The target is a bacterial SET domain-containing protein.

Target sequence: MLKLASKVYLSSSKIPNSGRGVFAKENIKKGEIIEVAPILVLIYKDIVDTKWNLLFEYYFWMDDFIVLALGYGSLYNHSKNPNCKYKINREKKTITFTAIKDIKKDEEIVFNYKGTTNPKTPLWFER

Starting nanobody, with residues numbered sequentially along each chain: QVQLVESGGGVVQTGDSLMLSCTVSGHIDRNDYVGWFRQTPRKQREFVAAIRPKDGIPIYGNSVKGRFTVSRDNAKNMVYLRMNSLKPEDTAVYFCAVLKLGGGLRHILDQVEYWGQGTQVTVSS

Predicted structure:
Amino acid sequence: MLKLASKVYLSSSKIPNSGRGVFAKENIKKGEIIEVAPILVLIYKDIVDTKWNLLFEYYFWMDDFIVLALGYGSLYNHSKNPNCKYKINREKKTITFTAIKDIKKDEEIVFNYKGTTNPKTPLWFER
Amino acid sequence: QVQLVESGGGVVQTGDSLMLSCTVSGHIDRNDYVGWFRQTPRKQREFVAAIRPKDGIPIYGNSVKGRFTVSRDNAKNMVYLRMNSLKPEDTAVYFCAVLKLGGGLRHILDQVEYWGQGTQVTVSS
Repeated sequence: MLKLASKVYLSSSKIPNSGRGVFAKENIKKGEIIEVAPILVLIYKDIVDTKWNLLFEYYFWMDDFIVLALGYGSLYNHSKNPNCKYKINREKKTITFTAIKDIKKDEEIVFNYKGTTNPKTPLWFER
Repeated sequence: QVQLVESGGGVVQTGDSLMLSCTVSGHIDRNDYVGWFRQTPRKQREFVAAIRPKDGIPIYGNSVKGRFTVSRDNAKNMVYLRMNSLKPEDTAVYFCAVLKLGGGLRHILDQVEYWGQGTQVTVSS
């Protein structure tokens, strides 16, 4: 089920060279779902040879796919010290943003862009 | 522990071609990318190109698309950057890197897991 990001707003990010960021409009508690947005899924191979455009800067990366999140979803910035996490649901074609600590009004909402190895995914290996 | 060792840098002339090599030691994840960044003095490292060893699908940075080719040789654990039609503005230290991509490329530097030591490329007029 989709959830509008009713507690956020866009403004110039305080993170250097990061353009706009997504900020808390009011206090958000740890564990609160900030947004459940729909995603558009593309196969990266289909666009690898196209002329560069701004969308290349905003896709999430998921195996053979790239994902454009609607709503505020592709507009959150990166931090090594995140206050938010995301989870993509492949079956529902949604992305969920969840606070991982209390977020104060006017604080920028950020997540760690760096991907991780999923230990439960079968390994695609040299063996 | 992953080690990245670059080779193939040097001094060339405008219009020349040059190939850089990166030897990858250690285990990388199936979905990791291995690629290249470059840096000039007093500037942030710029993404150049990367390739996923699993299937050879490349990613190219805007400034080099069409001129540079990234490739790999999985049997040798090597990734290559072939640079064609070199210009003086391509002069930089070129770094091999392992990328664990999740979010967008606007924050690509923050998605690097391992860096090499770099190799200098100098393009003369």

All structures and binding outcomes here are computational predictions, and none was measured.

## Trial 1: L105F and D110E

With L105F and D110E in the binder's CDR3, predicted binding improved, and this design became the parent. Leu105 had rested against the target's Trp61. Phe105 reached both Trp61 and Phe56, and its backbone hydrogen bond moved from Glu57 to Phe56. A ring plausibly suited these aromatic neighbours, although Glu110, which kept the contact with target His78, may have contributed.

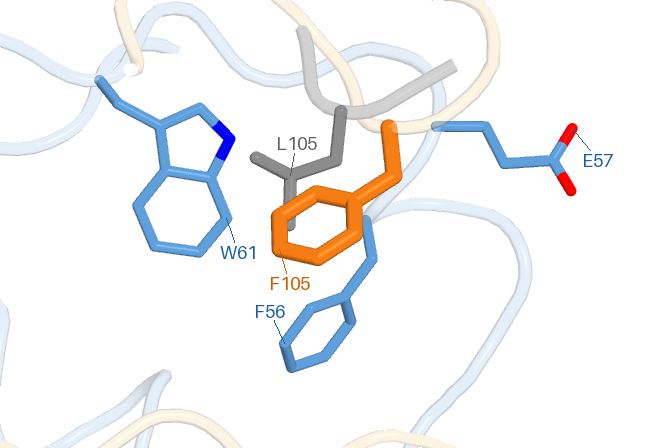
L105F near target Phe56, Glu57 and Trp61, with the old side chain gray, the new one orange and target residues blue. The close-ups each come from a single predicted structure, whose polar contacts are dashed; the text goes by what most predictions agree on, which may be fewer bonds.

## Trial 2: N31Y and H107Y

N31Y in CDR1 and H107Y in CDR3 scored far below the parent. Tyr31 gave up the hydrogen bond from Asn31 to the target's Asp63. Tyr107 kept the histidine's partners, target Asn77, His78 and Tyr113, and added a hydrogen bond. However, the binder shifted and lost contacts with Pro122 and Trp124. Either substitution could have been responsible.

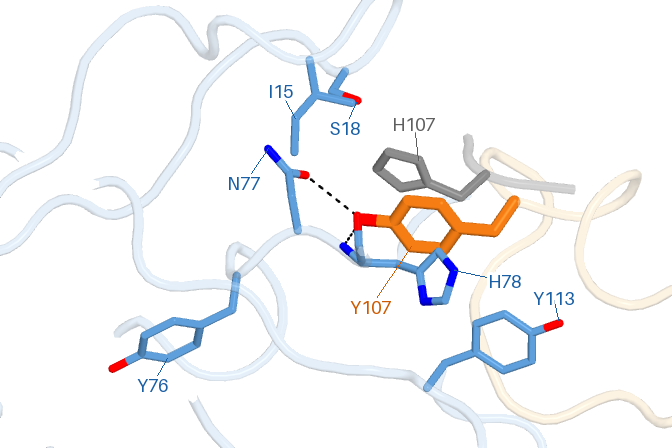
H107Y with target Asn77, His78 and Tyr113.

## Trial 3: G102E and F105W

Combining G102E and F105W in CDR3 brought a large predicted loss. Gly102 had formed a backbone hydrogen bond with the target's Trp61, which Phe105 also touched. The variant could not be placed reliably on the target, so crowding by the larger side chains was only a possible explanation.

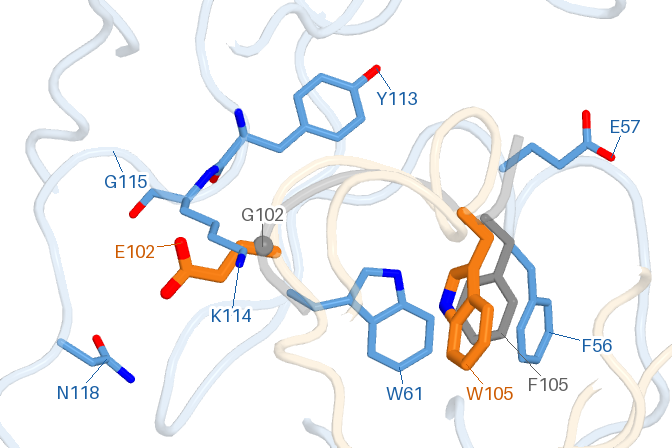
G102E and F105W with target Phe56, Trp61 and Tyr113.

## Trial 4: R106H and Y114T

The modelled interface deteriorated sharply with R106H and Y114T in CDR3. Arg106 had hydrogen-bonded to the target's Asn77 and to the backbone of Leu75 and Tyr76. His106 kept only the Asn77 bond, perhaps for lack of reach, and the binder moved. Thr114 lost the tyrosine's marginal contact with target Lys120.

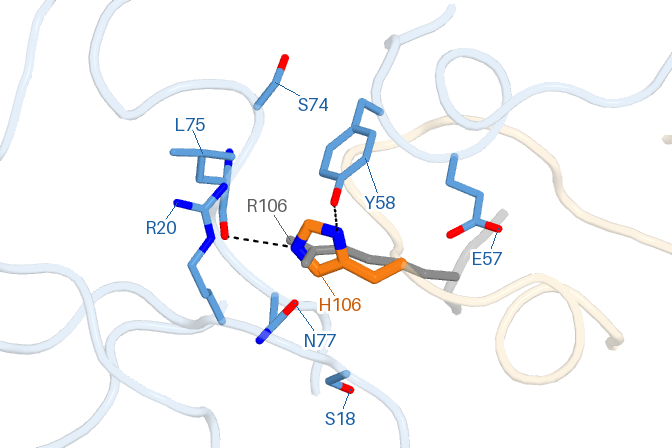
R106H with target Ser18, Tyr58, Leu75 and Asn77.

## Trial 5: N31Y and Y33F

The CDR1 pair N31Y and Y33F scored above the parent and replaced it. Tyr33 had only grazed the target's Tyr44, whereas Phe33, lacking the hydroxyl, settled against it. Binder Ile59 also gained contact with target Phe56. Tyr31 again lost the Asp63 bond, so that bond appeared dispensable, and suspicion for the loss in trial 2 moved toward H107Y.

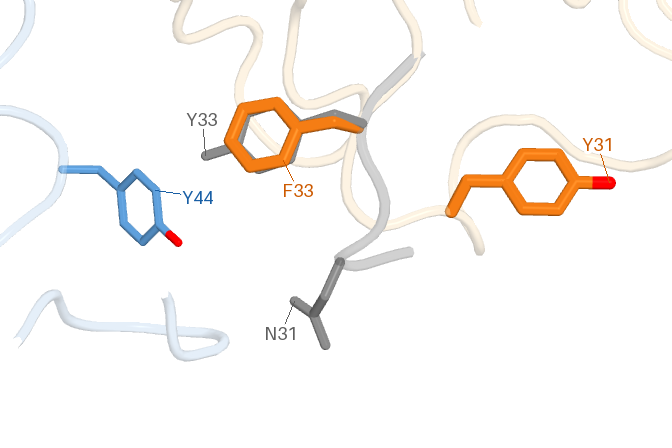
N31Y and Y33F beside target Tyr44, with the old binder overlaid on the new pose.

## Trial 6: D32N and G102I

Predicted binding was reduced by D32N in CDR1 with G102I in CDR3. Asn32 removed a negative charge near the target's Asp63, which would ordinarily be helpful. Ile102 kept the backbone bond to target Trp61 and touched Tyr113, but binder Lys100 lost contact with target Lys114. A branched side chain may have constrained the loop.

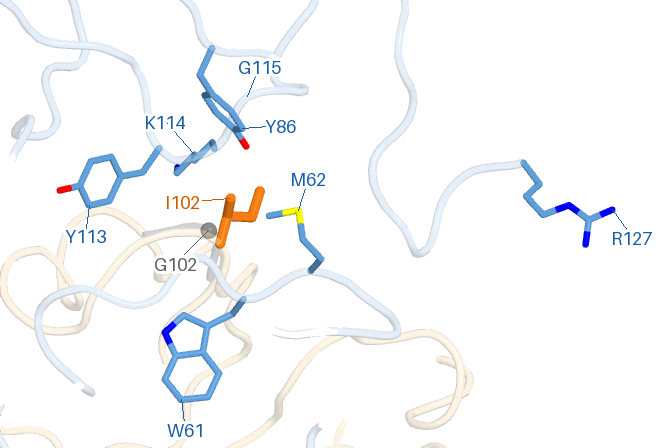
G102I with target Trp61, Tyr113 and Lys114.

## Trial 7: P58Q and L99I

P58Q in CDR2 and L99I in CDR3 produced a predicted gain, and both were carried forward in the new parent. Neither original residue had a persistent target contact. Gln58 only brushed the target's Val48, and Ile99 stayed out of contact. Some interactions even disappeared, including that of binder Phe33 with target Tyr44, so the contacts did not explain the gain.

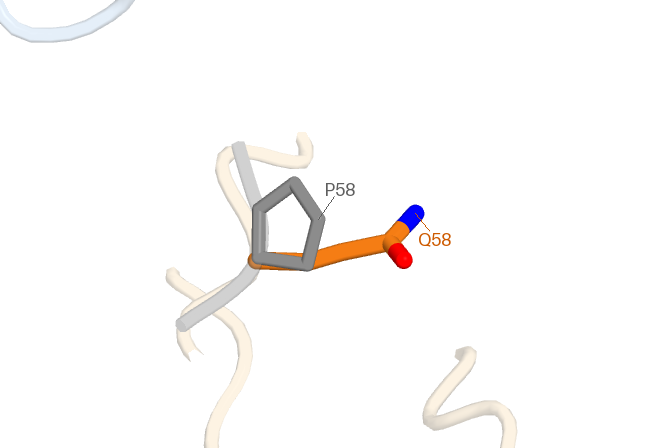
P58Q, with no target residue near enough to be shown.

## Trial 8: G102D and V112I

G102D and V112I, both in CDR3, scored well below the parent. Asp102 formed a salt bridge with the target's Lys114 but abandoned the glycine's backbone bond to Trp61. Ile112 lost the valine's faint contact with Lys114. The binder shifted, and its framework lost interactions with target Val48 and Trp52. The new charge pair apparently could not compensate.

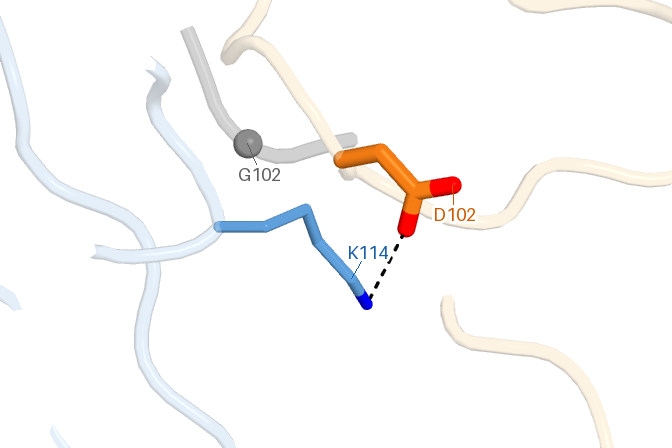
G102D beside target Lys114, with the old binder overlaid on the new pose.

## Trial 9: R30P and G104A

R30P in CDR1 and G104A in CDR3 reduced predicted binding. Position 30 had no lasting target contact before or after. Ala104 touched the target's Tyr58 and Tyr113 but lost the glycine's backbone hydrogen bond to Tyr59. Even a methyl group may have disturbed that pairing, though the proline could also have altered CDR1.

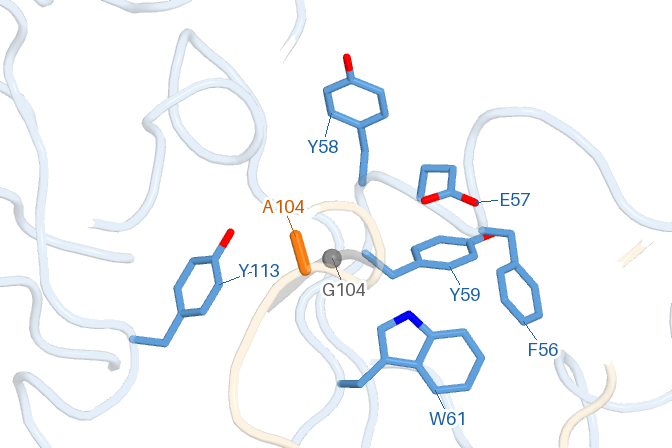
G104A with target Tyr58, Tyr59 and Tyr113.

## Trial 10: R30H and E113Q

A large predicted loss followed R30H in CDR1 and E113Q in CDR3. His30, like the arginine, made no stable contact. Binder Glu113 had formed a salt bridge with the target's Lys114, which neutral Gln113 scarcely reached. Losing that attraction was a plausible cause, though binder Lys65 also lost backbone partners at target Val48 and Asp49.

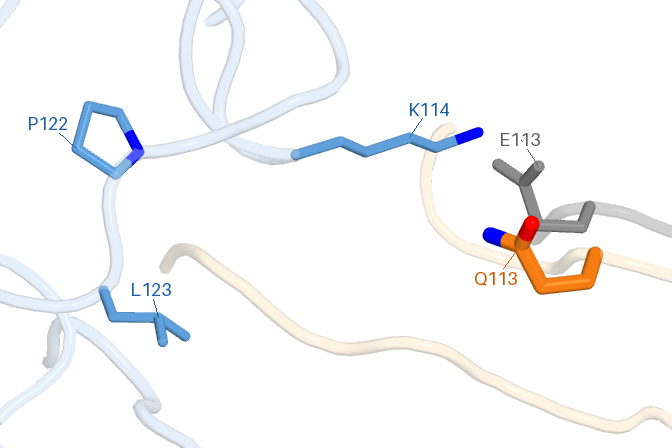
E113Q with target Lys114, Pro122 and Leu123.

## Trial 11: Y31F and F105L

The modelled interface deteriorated with Y31F in CDR1 and the reversion F105L in CDR3. Neither ring at position 31 engaged the target consistently. Leu105 still met the target's Phe56 and Trp61 but lost the phenylalanine's contact with Trp52. Together with trial 1, this suggested that phenylalanine filled the aromatic patch better.

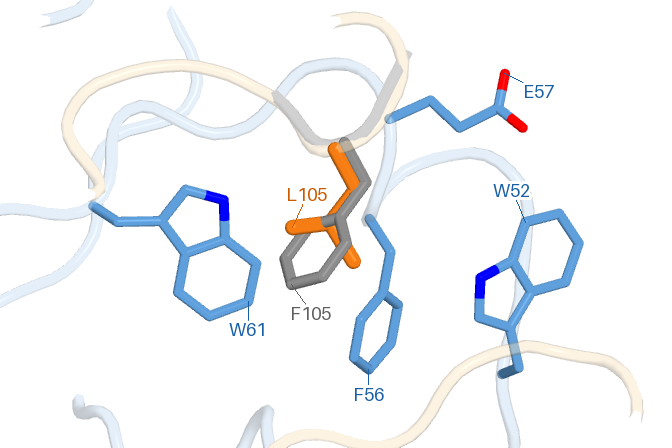
F105L with target Trp52, Phe56 and Trp61.

## Trial 12: R52Y and Y114G

R52Y in CDR2 with Y114G in CDR3 greatly reduced predicted binding. Arg52 had made a salt bridge and a hydrogen bond with the target's Asp63. Tyr52 lay against target Tyr44 instead, leaving that acid without the arginine's charge. Binder position 114 had no regular contact either way, but removing its ring could have affected the loop's support.

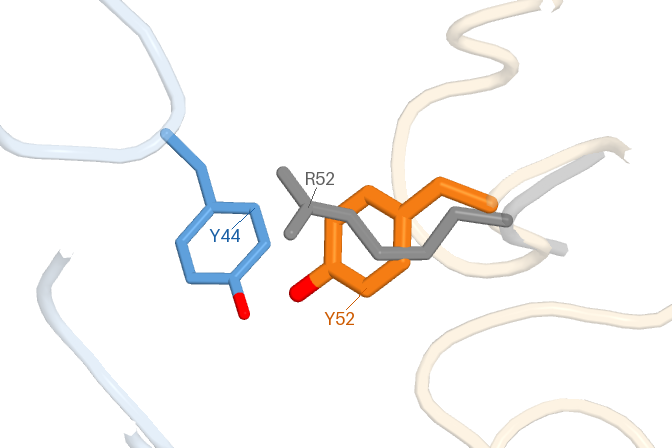
R52Y beside target Tyr44, with the old binder overlaid on the new pose.

## Trial 13: D29A and G104R

D29A in CDR1 and G104R in CDR3 scored far below the parent. Neither residue at position 29 held a target contact. Arg104 hydrogen-bonded to the target's Glu57, Ser74 and Tyr113 and touched several aromatic rings, but the glycine's bond to Tyr59 vanished and the binder moved. Accommodating the long side chain may have cost more than its contacts returned.

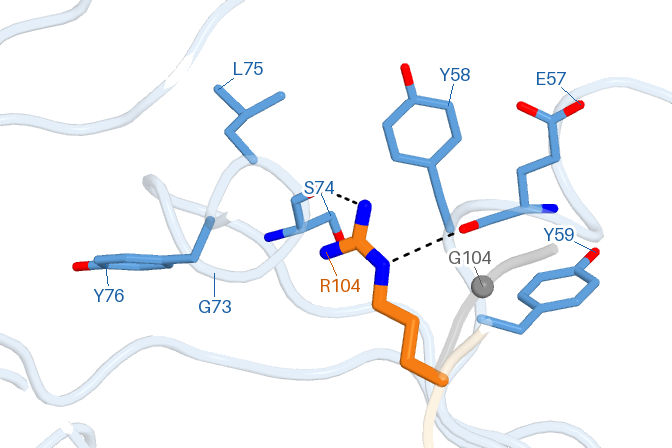
G104R with target Glu57, Tyr58, Tyr59 and Ser74.

## Trial 14: G102R and R106Q

The CDR3 substitutions G102R and R106Q gave a large predicted loss. In the parent, Gly102 paired with the target's Trp61, while Arg106 hydrogen-bonded to Glu57, Ser74 through Asn77, and Tyr113. The variant had no dependable binding geometry to inspect. Glutamine, shorter and uncharged, would be unlikely to reproduce that network, but the two effects could not be separated.

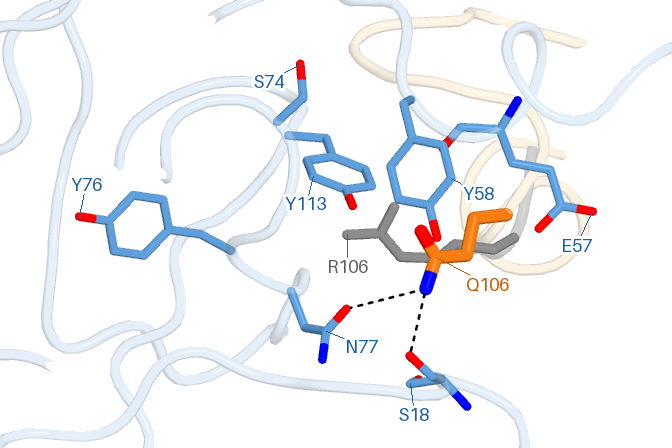
R106Q with target Glu57, Ser74, Tyr76, Asn77 and Tyr113.

## Trial 15: G104R and F105Y

With G104R and F105Y in CDR3, the modelled interface deteriorated severely. Arg104 again traded the backbone bond to the target's Tyr59 for many other contacts, and the binder again shifted. Tyr105 kept target Trp61 but lost Trp52 and Phe56. Since G104R had already accompanied a large loss, the added hydroxyl's role remained uncertain.

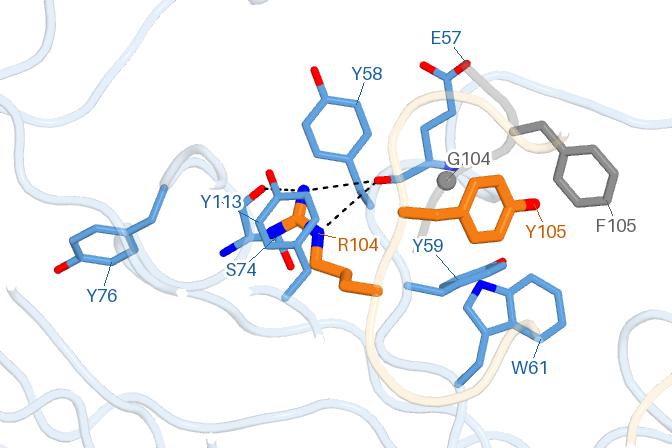
G104R and F105Y with target Tyr59, Trp61 and Tyr113, the old binder overlaid on the new pose.

## What the predictions favor

The best design came from trial 7 and carried N31Y, Y33F, P58Q, L99I, L105F and D110E. It scored far above the starting nanobody, with a confidently predicted interface.

Final sequence: QVQLVESGGGVVQTGDSLMLSCTVSGHIDRYDFVGWFRQTPRKQREFVAAIRPKDGIQIYGNSVKGRFTVSRDNAKNMVYLRMNSLKPEDTAVYFCAVIKLGGGFRHILEQVEYWGQGTQVTVSS

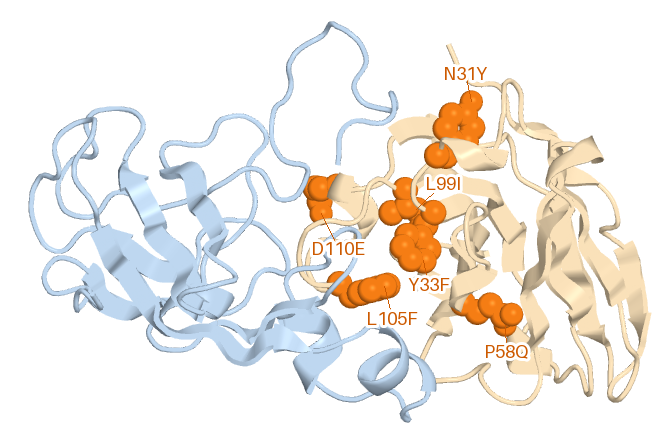
The final complex, with the target pale blue, the binder pale orange and side chains differing from the start as orange spheres.

The predictions favored a CDR3 that paired its backbone with the target's Phe56, Tyr59 and Trp61, keeping glycine at binder positions 102 and 104. They favored phenylalanine at 105 against target Trp52, Phe56 and Trp61, arginine at 106 for its hydrogen-bond network, and histidine at 107 beside target Asn77, His78 and Tyr113.

Complementary charges flanked this core: binder Arg52 and Lys54 faced target Asp63, and binder Glu113 faced target Lys114. The binder's hydrophobic Ile57 and Ile59 and framework Asn62 and Lys65 extended the interface across target Tyr44, Val48 and Trp52.

Because substitutions came in pairs, individual preferences remained inferences. The predictions argued against adding side chains at the two glycines, shortening Arg106, or neutralizing binder Arg52 or Glu113, even when the replacement offered new contacts.